# An antibody against the lysines and loops of a YdhG-like protein

One lysine on the target, a YdhG-like domain-containing protein, lies where the two chains of an antibody Fv meet. The heavy chain pairs with its charge while the light chain hydrogen-bonds to its backbone. More lysines follow along the same helix, and nearby a pair of phenylalanines leads into a polar loop.

Target sequence: MWQCPKCKRVFKRKNQSHYCGEKPTTIDEYIARQEKEIQPLLIELKDIINKAIPEAKATIAWGMPTWKNNDNIIHFAVNKNDISLYPGKEAVLFFHDHLSDYKVHNGVIKILFTQPLSEKLITKIAKWCYLQDINQE

Starting antibody: VH: EVQLVQSGAEVKKPGSSVKVSCKASGYISLVDLISWVRQAPGQGLEWMGEIFPSNGITYYAQKFQGRVTITADESTSTAYMELSSLRSEDTAVYYCARENSLLLAFDYWGQGTLVTVSS VL: NFMLTQPHSVSESPGKTVTISCTRSSGNIGSNSVQWYQQRPGSAPTTVIYRNSNRPSGVPDRFSGSIDSSSNSASLTISGLKTEDEADYYCQSDDNSTDEIVFGGGTKLTVL

Modelled complex:
């Protein structure tokens, strides 16, 4: 066990490679820490989801941009070459015939950095997820 | 059930504008859209744009970008389409249609509004 | 935007089967679902197929829809043709790259 002296995170190996810094507390902070080349894409994605579900709280959960109302509605995370969009398994099943251009696995939609965002599709997914959240009783 | 009732036929001169209304009954879902689709005499359907009435997010066909404005008034359950700089080729029946979030398809269409542009 | 190409017209006798094609010019037909609308003369369109192959309530099961990746096309098949099926038929899909809705050019079905 090794504790990074800078960020205080604990790892199995001494000097293990990791993102060494304070956890972001806002979506804008999260985006600002990403590679500059992809930041415009991430801002676009954030803006699409904010406009789609303005009643949801935009926050960080599990180190990821998250929109929340009764529960967590939708997240995204940045990977090496893509964005993982987390709308949940039910959303992926419902929209399956609109997702064939994306790699989809276990309730996660992978959007390559080289793919343009479909604002309308992402809006429909986010609004659908929010509708499920407000209709749960 | 949903019903879409559009405003009446209009005769316009070239260069003017037209604003067509589409009043919905029973329209409620935040995930539904209202689209505008036109059909010139003897021609096919042509999509112009659409709106999420719940929050005003709009999408426009590139062909009409800059000439069409789609708005909605949620308090009256009414969507509007305004087309400016009218030409004779804009003579058409203009339909509104609801895109149903459960079908991901248009399920209700207005009766159509004939707009005639003549000099 | 891609185009959706349909035959201008098709005709067939009552009781027979007709298939109307809808070919996508670029990208994959499977990228978004395909809808089919029926329009009788003087009337607004109505939905006969949504999401490739589903029928709305009240649409007879003799209407069916399908997708063929190899020809990059969708098809509307109407079996047991009736004179009331005489109408214009339009396919429609979404273009995710532009966020636009694309209609096919329409097919006039004549039942002879």
């Amino acid at each position: 066990m090794w504790q990074c002296p800078k960020c205080k995170r604990v790892f199995k190996r001494k000097n293990q490679s990791h993102y060494c810094g304070e956890k972001p507390t806002t979506i804008d902070e999260y985006i600002a820490r990403q590679e500059k080349e992809i930041q415009p894409l991430l801002i676009e994605l954030k803006d699409i989801i904010n406009k789609a579900i303005p009643e949801a709280k935009a926050t960080i959960a599990w180190g990821m941009p998250t929109w929340k109302n009764n529960d967590n509605i939708i997240h995204f995370a940045v990977n090496k070459n893509d964005i993982s969009l987390y709308p949940g398994k039910e959303a992926v099943l419902f929209f399956h015939d609109h997702l064939s251009d994306y790699k989809v696995h276990n309730g996660v939609i992978k959007i390559l950095f080289t793919q343009p965002l479909s604002e309308k599709l992402i809006t429909k997914i986010a609004k659908w997820c929010y509708l499920q959240d407000i209709n749960q009783e | 059930e949903v019903q879409l009732v559009q405003s009446g036929a209009e005769v316009k001169k070239p260069g003017s504008s037209v604003k067509v209304s589409c009043k919905a009954s029973g329209y409620i879902s935040l995930v539904d859209l209202i689209s505008w689709v036109r059909q010139a005499p003897g021609q096919g359907l042509e999509w112009m744009g659409e709106i999420f009435p719940s929050n005003g997010i709009t999408y426009y066909a590139q062909k009409f970008q800059g000439r069409v404005t789609i708005t909605a008034d949620e308090s009256t359950s009414t969507a509007y389409m305004e087309l400016s700089s009218l030409r004779s080729e804009d003579t058409a029946v203009y339909y509104c249609a609801r895109e149903n979030s459960l079908l991901l398809a248009f399920d209700y269409w207005g009766q159509g509004t004939l707009v005639t542009v003549s000099s | 935007n891609f185009m959706l190409t349909q035959p201008h017209s098709v005709s067939e006798s009552p009781g027979k089967t007709v298939t109307i094609s809808c070919t996508r010019s670029s990208g994959n037909i499977g990228s978004n679902s395909v809808q089919w609308y029926q329009q009788r003369p003087g009337s607004a369109p109505t939905t006969v197929i949504y999401r490739n192959s589903n029928r709305p309530s009240g649409v007879p099961d003799r209407f069916s829809g399908s997708i063929d990746s190899s020809s990059n096309s969708a098809s509307l098949t109407i079996s047991g043709l009736k004179t009331e099926d005489e109408a214009d038929y339009y396919c429609q899909s979404d273009d995710n790259s532009t966020d636009e809705i694309v209609f096919g050019g329409g097919t006039k079905l004549t039942v002879l």

All structures and binding effects described here are computed predictions, and none is measured. Residues are numbered sequentially along each chain, with no antibody numbering scheme. Antibody residues are marked heavy or light, and unmarked residues belong to the target. Each mutant is made from the best design so far, and its changes are kept only where stated.

## The edge of CDR-H2 and the light-chain loops

I to L at heavy position 57 versus the starting design: predicted binding is equivalent. Both side chains rest against target K51 from CDR-H2. They are equal in size and similarly hydrophobic, so this contact seems indifferent to where the side chain branches. Isoleucine stays.

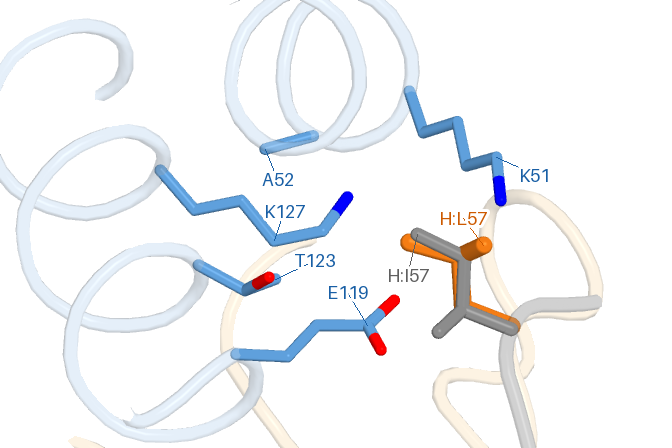
I to L at heavy position 57, with the old side chain in gray, the new one in orange and target residues including K51, A52 and T123 in blue. Only one of the repeated predictions is pictured each time, with dashes for its possible hydrogen bonds; only those that persist from model to model count as bonds in the text.

D to Y at light position 99 appears highly detrimental to predicted binding. This CDR-L3 aspartate hydrogen-bonds to S118 and to the backbone of E119 and K120, despite the like charge of E119. With tyrosine, the antibody cannot be placed reliably on the target. A small carboxylate suits the exposed backbone amides at the start of a helix, and a bulky ring probably cannot take over that role.

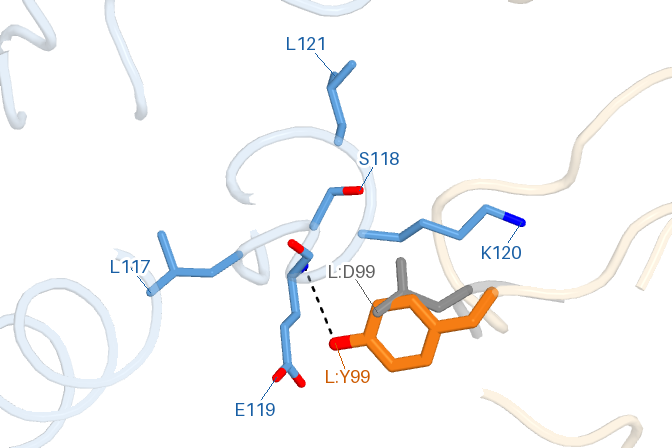
D to Y at light position 99, beside target S118, E119 and K120.

With N to L at light position 96, the modelled complex is likely looser than that of the best design so far. Leucine keeps the asparagine's contact with S118 and also reaches L121. Other contacts shift, with heavy L30 leaving Y130 and heavy V31 leaving L131. Extra hydrophobic contact brings no net benefit here, perhaps because this part of CDR-L3 prefers a polar side chain.

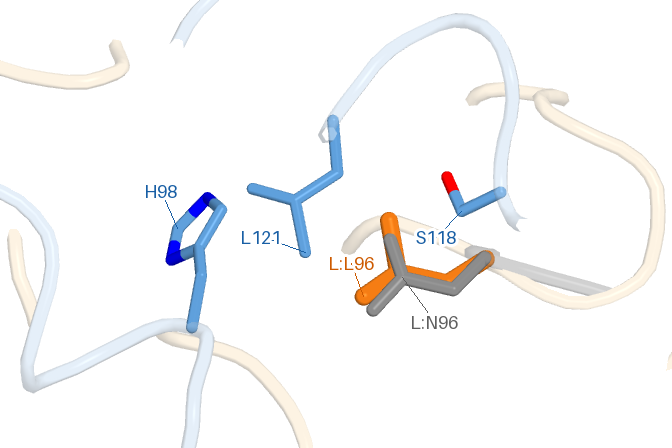
N to L at light position 96, with target H98, S118 and L121.

Once R to Y is made at light position 51, the antibody is expected to grip the target far more loosely. The CDR-L2 arginine forms a salt bridge with target D97 and a hydrogen bond to the backbone of F94. The mutant has no dependable bound arrangement, plausibly because tyrosine lacks both the charge and the flexible reach that these interactions use.

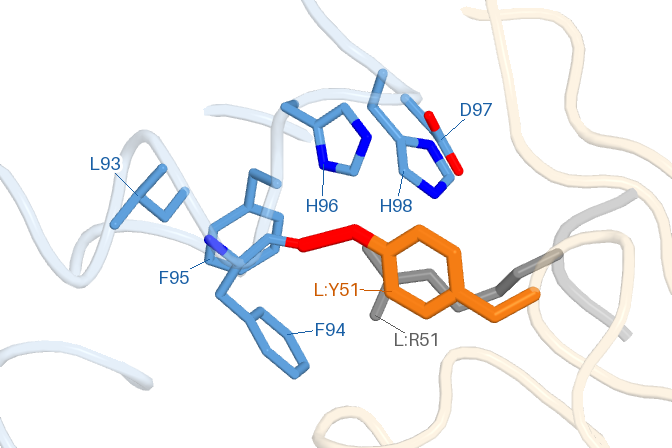
R to Y at light position 51, near target F94, D97 and H98.

## The lysine-rich helix and its flanks

Predicted affinity after L to I at heavy position 30 together with R to I at light position 51: reduced. In CDR-H1, isoleucine stays against Y130 and trades K127 for L131. The light-chain isoleucine touches target D97 but offers neither the salt bridge nor the hydrogen bond, and heavy L104 slips off F94 and F95. The missing arginine is a reasonable suspect, although this mutant cannot separate the two changes.

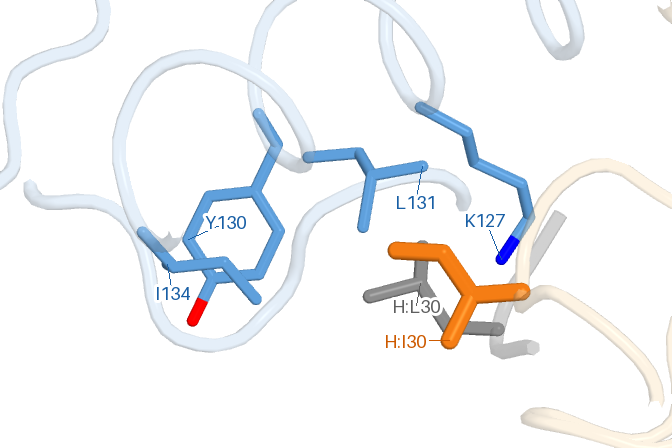
L to I at heavy position 30, with target K127, Y130 and L131.

The mutant with Y to N at heavy position 59 is predicted to bind far less avidly than the best design so far. This CDR-H2 tyrosine lies against E119 and K120 and hydrogen-bonds to T123. With asparagine, no convincing complex emerges. It can form hydrogen bonds too, but is probably too small to cover this stretch of helix.

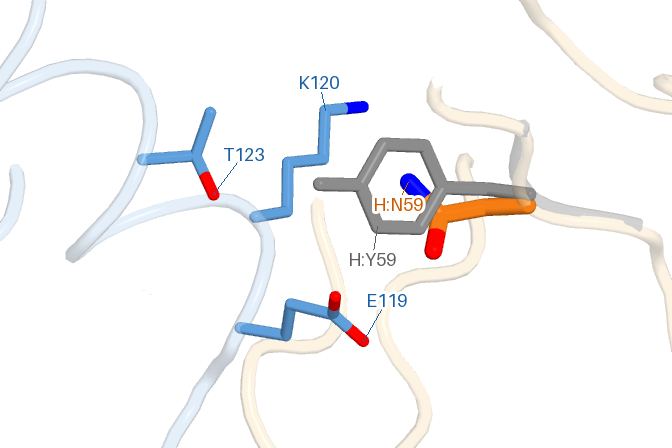
Y to N at heavy position 59, facing target E119, K120 and T123.

E to D at heavy position 99 versus the best design so far: predicted binding is stronger. The CDR-H3 glutamate forms a salt bridge with K124, whereas the shorter aspartate only grazes it. Light D94 also loses its bridge to K124, and heavy L104 leaves F94 and F95. In return, heavy L102 meets F94 and light S33 gains a backbone hydrogen bond to H98. These contacts do not readily explain the gain. The change is carried forward.

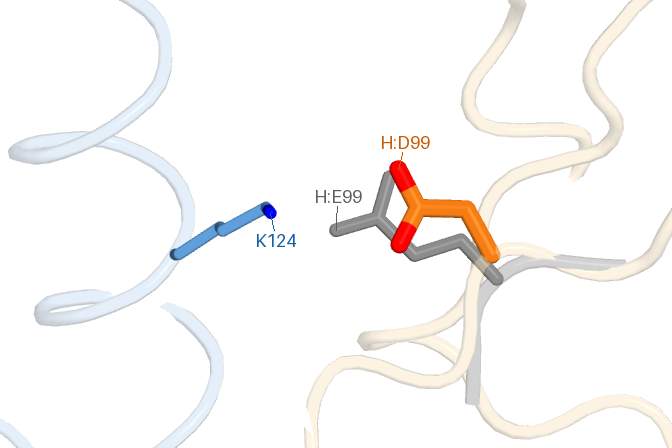
E to D at heavy position 99, beside target K124.

F to N at heavy position 52 appears very damaging to modelled binding. The CDR-H2 phenylalanine presses against T123 and K127, and without it the antibody's position becomes uncertain. Lysine has a long hydrocarbon stem beneath its charge and threonine has a methyl group, so this polar-looking patch probably suits a ring better than a small amide.

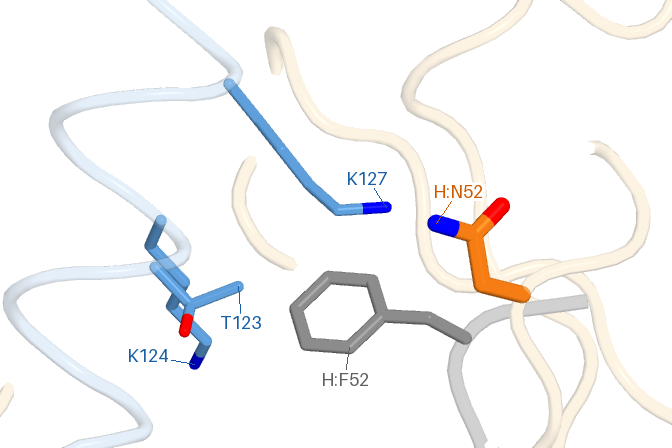
F to N at heavy position 52, with target T123, K124 and K127.

## The ends of the helix and the loop around H98

With L to I at heavy position 30 and N to T at light position 32, the computed complex is likely tighter than that of the best design so far. The isoleucine keeps Y130 and meets K127 through a backbone hydrogen bond in place of packing. In CDR-L1, threonine stays against H98 but loses the asparagine's hydrogen bond. Heavy L104 returns to F95 as heavy L102 leaves F94. Both new residues branch close to the backbone and may steady their loops, but neither can be credited alone. Both are kept.

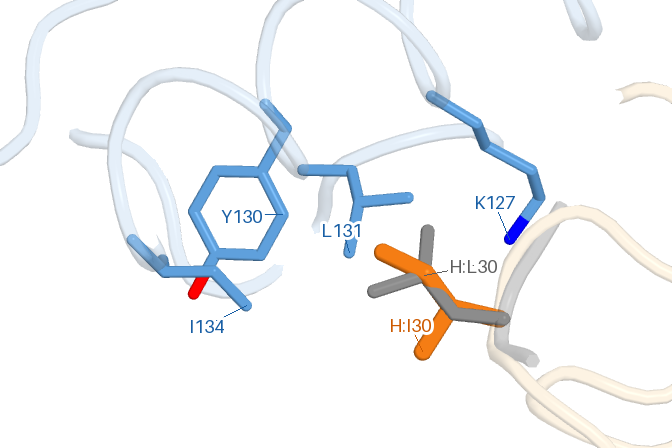
L to I at heavy position 30, among target K127, Y130, L131 and I134.

Once N to G is made at light position 96, the antibody is predicted to hold the target much more loosely. The backbone hydrogen bond to S118 survives, but the side-chain contact goes. Light S31 also loses its bond to D101, and heavy L104 parts from F95. Glycine may leave CDR-L3 too flexible, and the earlier leucine mutant suggests that bulk alone is not enough here.

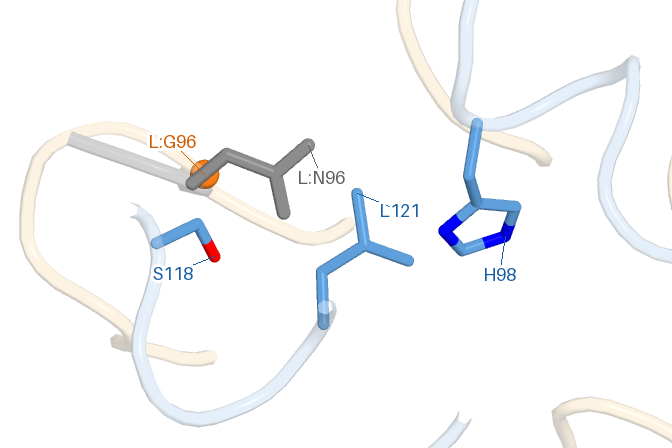
N to G at light position 96, near target H98, S118 and L121.

Expected affinity after V to W at heavy position 31: essentially unchanged. Valine in CDR-H1 touches K127 and L131. Tryptophan keeps both, extends to I134 and hydrogen-bonds to the backbone of K127, while heavy L104 loses touch with H98. There seems to be room for a large ring but no net reward, so valine stays.

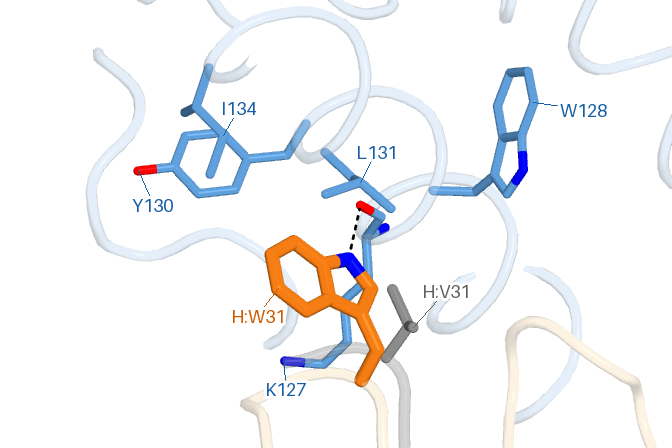
V to W at heavy position 31, with target K127, L131 and I134.

The mutant with Y to Q at heavy position 59 is expected to bind much less avidly than the best design so far. Tyrosine covers E119 and K120, while glutamine makes no lasting contact with the target. Both amides tried here fare badly, which points to the broad aromatic surface as the important feature.

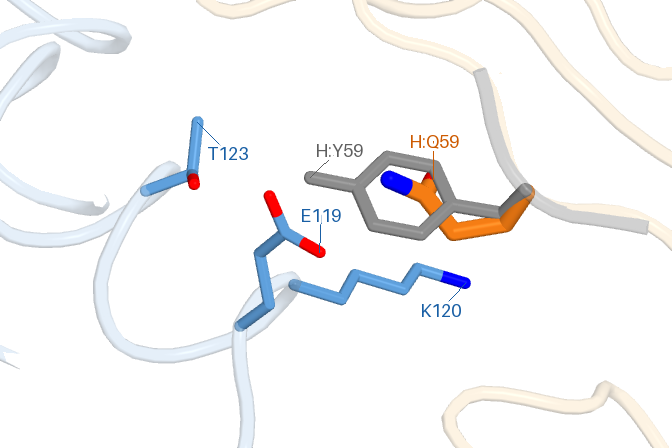
Y to Q at heavy position 59, beside target E119, K120 and T123.

N to Q at light position 96 versus the best design so far: computed binding is equivalent. Glutamine gives up the contacts with S118 and hydrogen-bonds to the backbone of H98 instead. Set beside leucine and glycine, this suggests that a polar amide suits the position even when its partner differs. Asparagine remains.

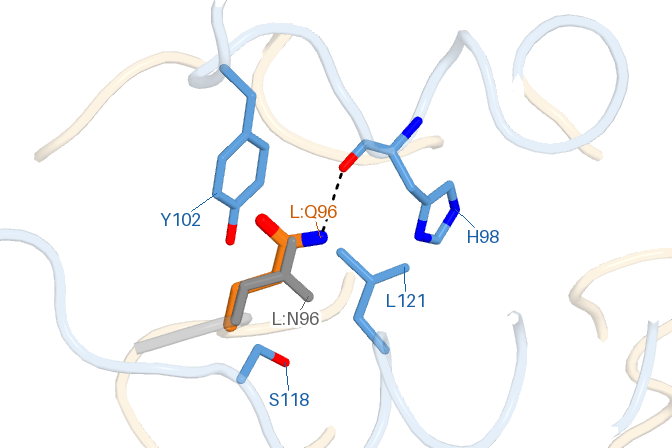
N to Q at light position 96, with target H98, Y102 and S118.

## Charged partners along the helix and loop

N to D at heavy position 55 appears beneficial to predicted binding. The CDR-H2 asparagine hydrogen-bonds to the backbone of K51, whereas aspartate forms a salt bridge with K127. That lysine loses its hydrogen bonds with heavy I30 and heavy S54, but heavy Y59 regains T123 and heavy L104 regains F94. Adding a negative charge beside a lysine-rich helix, with almost no change in shape, plausibly accounts for the gain. The change is carried forward.

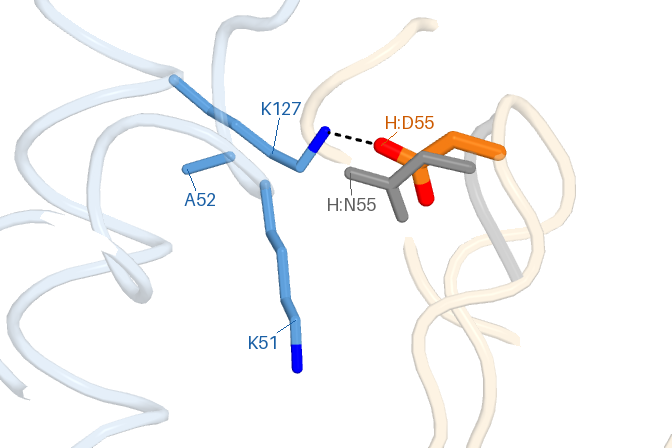
N to D at heavy position 55, with target K51, A52 and K127.

With E to Q at heavy position 50, the modelled complex is likely looser than that of the best design so far. The salt bridge from CDR-H2 to K120 becomes a hydrogen bond. Because the two side chains are nearly the same size, the loss is most simply attributed to the missing charge.

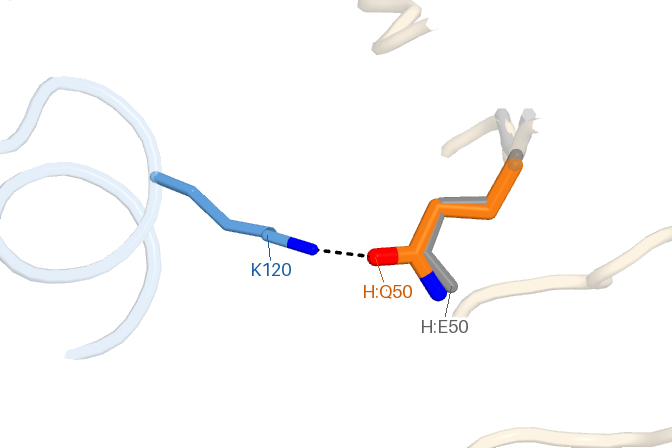
E to Q at heavy position 50, facing target K120.

Once S to G is made at heavy position 101, the antibody is predicted to grip the target more tightly. The CDR-H3 serine only brushes F94 and K124, and glycine is similarly marginal beside F94 and W128. Elsewhere, heavy Y59 loses E119 and heavy L104 loses H98, so contacts do not account for the improvement. Glycine may let the loop adopt a less strained shape. It is kept.

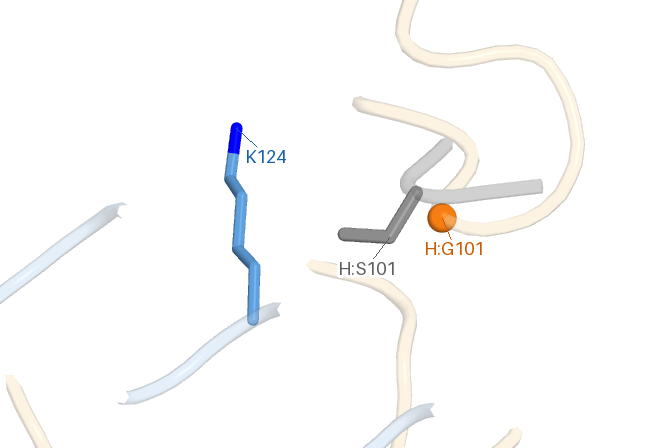
S to G at heavy position 101, near target K124.

Predicted affinity after S to K at light position 31 together with S to R at light position 33: reduced. Light S31 hydrogen-bonds to target D101, while light S33 bonds to H98 and pairs backbone to backbone with target D97. These bonds disappear, as does the one from light G30 to S100, although the lysine now contacts S100 and the arginine forms a salt bridge with D97. Long side chains may disturb the close fit of CDR-L1 despite their complementary charge, but neither change is tested alone.

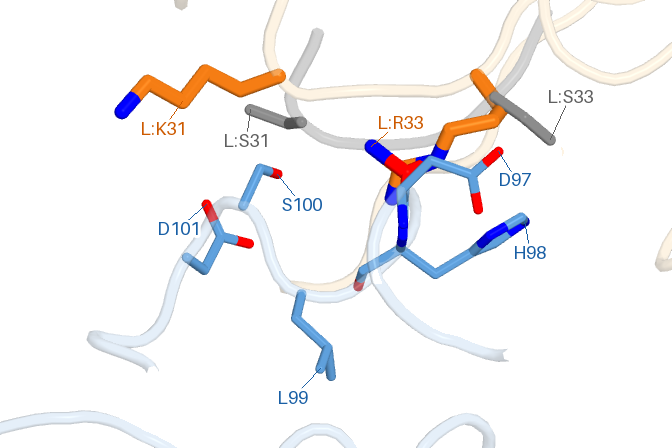
S to K at light position 31 and S to R at light position 33, along the target loop from D97 to D101.

## The whole interface

The best design overall carries L to I at heavy position 30, N to D at heavy position 55, E to D at heavy position 99, S to G at heavy position 101 and N to T at light position 32. It is predicted to bind far better than the starting antibody, with a confidently modelled interface in which heavy D99 does form a salt bridge with K124.

Final antibody: VH: EVQLVQSGAEVKKPGSSVKVSCKASGYISIVDLISWVRQAPGQGLEWMGEIFPSDGITYYAQKFQGRVTITADESTSTAYMELSSLRSEDTAVYYCARDNGLLLAFDYWGQGTLVTVSS VL: NFMLTQPHSVSESPGKTVTISCTRSSGNIGSTSVQWYQQRPGSAPTTVIYRNSNRPSGVPDRFSGSIDSSSNSASLTISGLKTEDEADYYCQSDDNSTDEIVFGGGTKLTVL

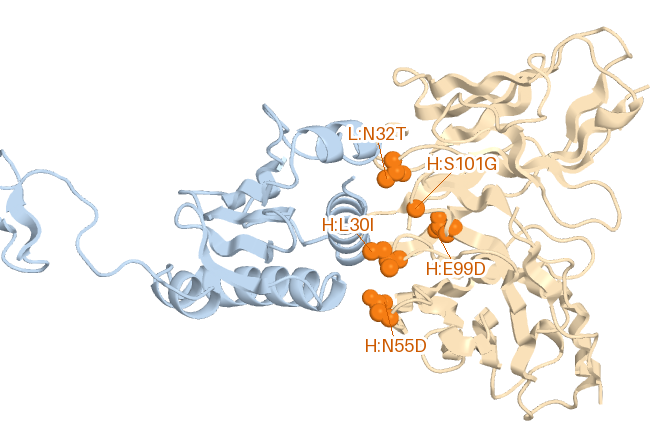
The whole final complex, with the target in pale blue, the antibody in pale orange and the side chains that differ from the start as orange spheres.

Along the target's lysine-rich helix, the predictions favor acids for the charged tips and rings for the stems. Heavy E50, heavy D55 and heavy D99 pair with K120, K127 and K124 respectively, while heavy F52 and heavy Y59 cover the helix surface. Light D99 holds the start of that helix, supported by an amide at light position 96. Modest hydrophobic residues at heavy positions 30 and 31 suffice at its far end. In CDR-H3, glycine is preferred to serine at heavy position 101, and heavy L104 rests on F94 and F95.

Against the polar loop, the predictions favor arginine at light position 51 for target D97, and small polar residues at light positions 31 to 33. They argue against replacing the CDR-H2 rings with amides, neutralizing heavy E50, putting tyrosine at light position 51 or 99, using glycine or leucine at light position 96, and crowding CDR-L1 with a pair of long basic side chains.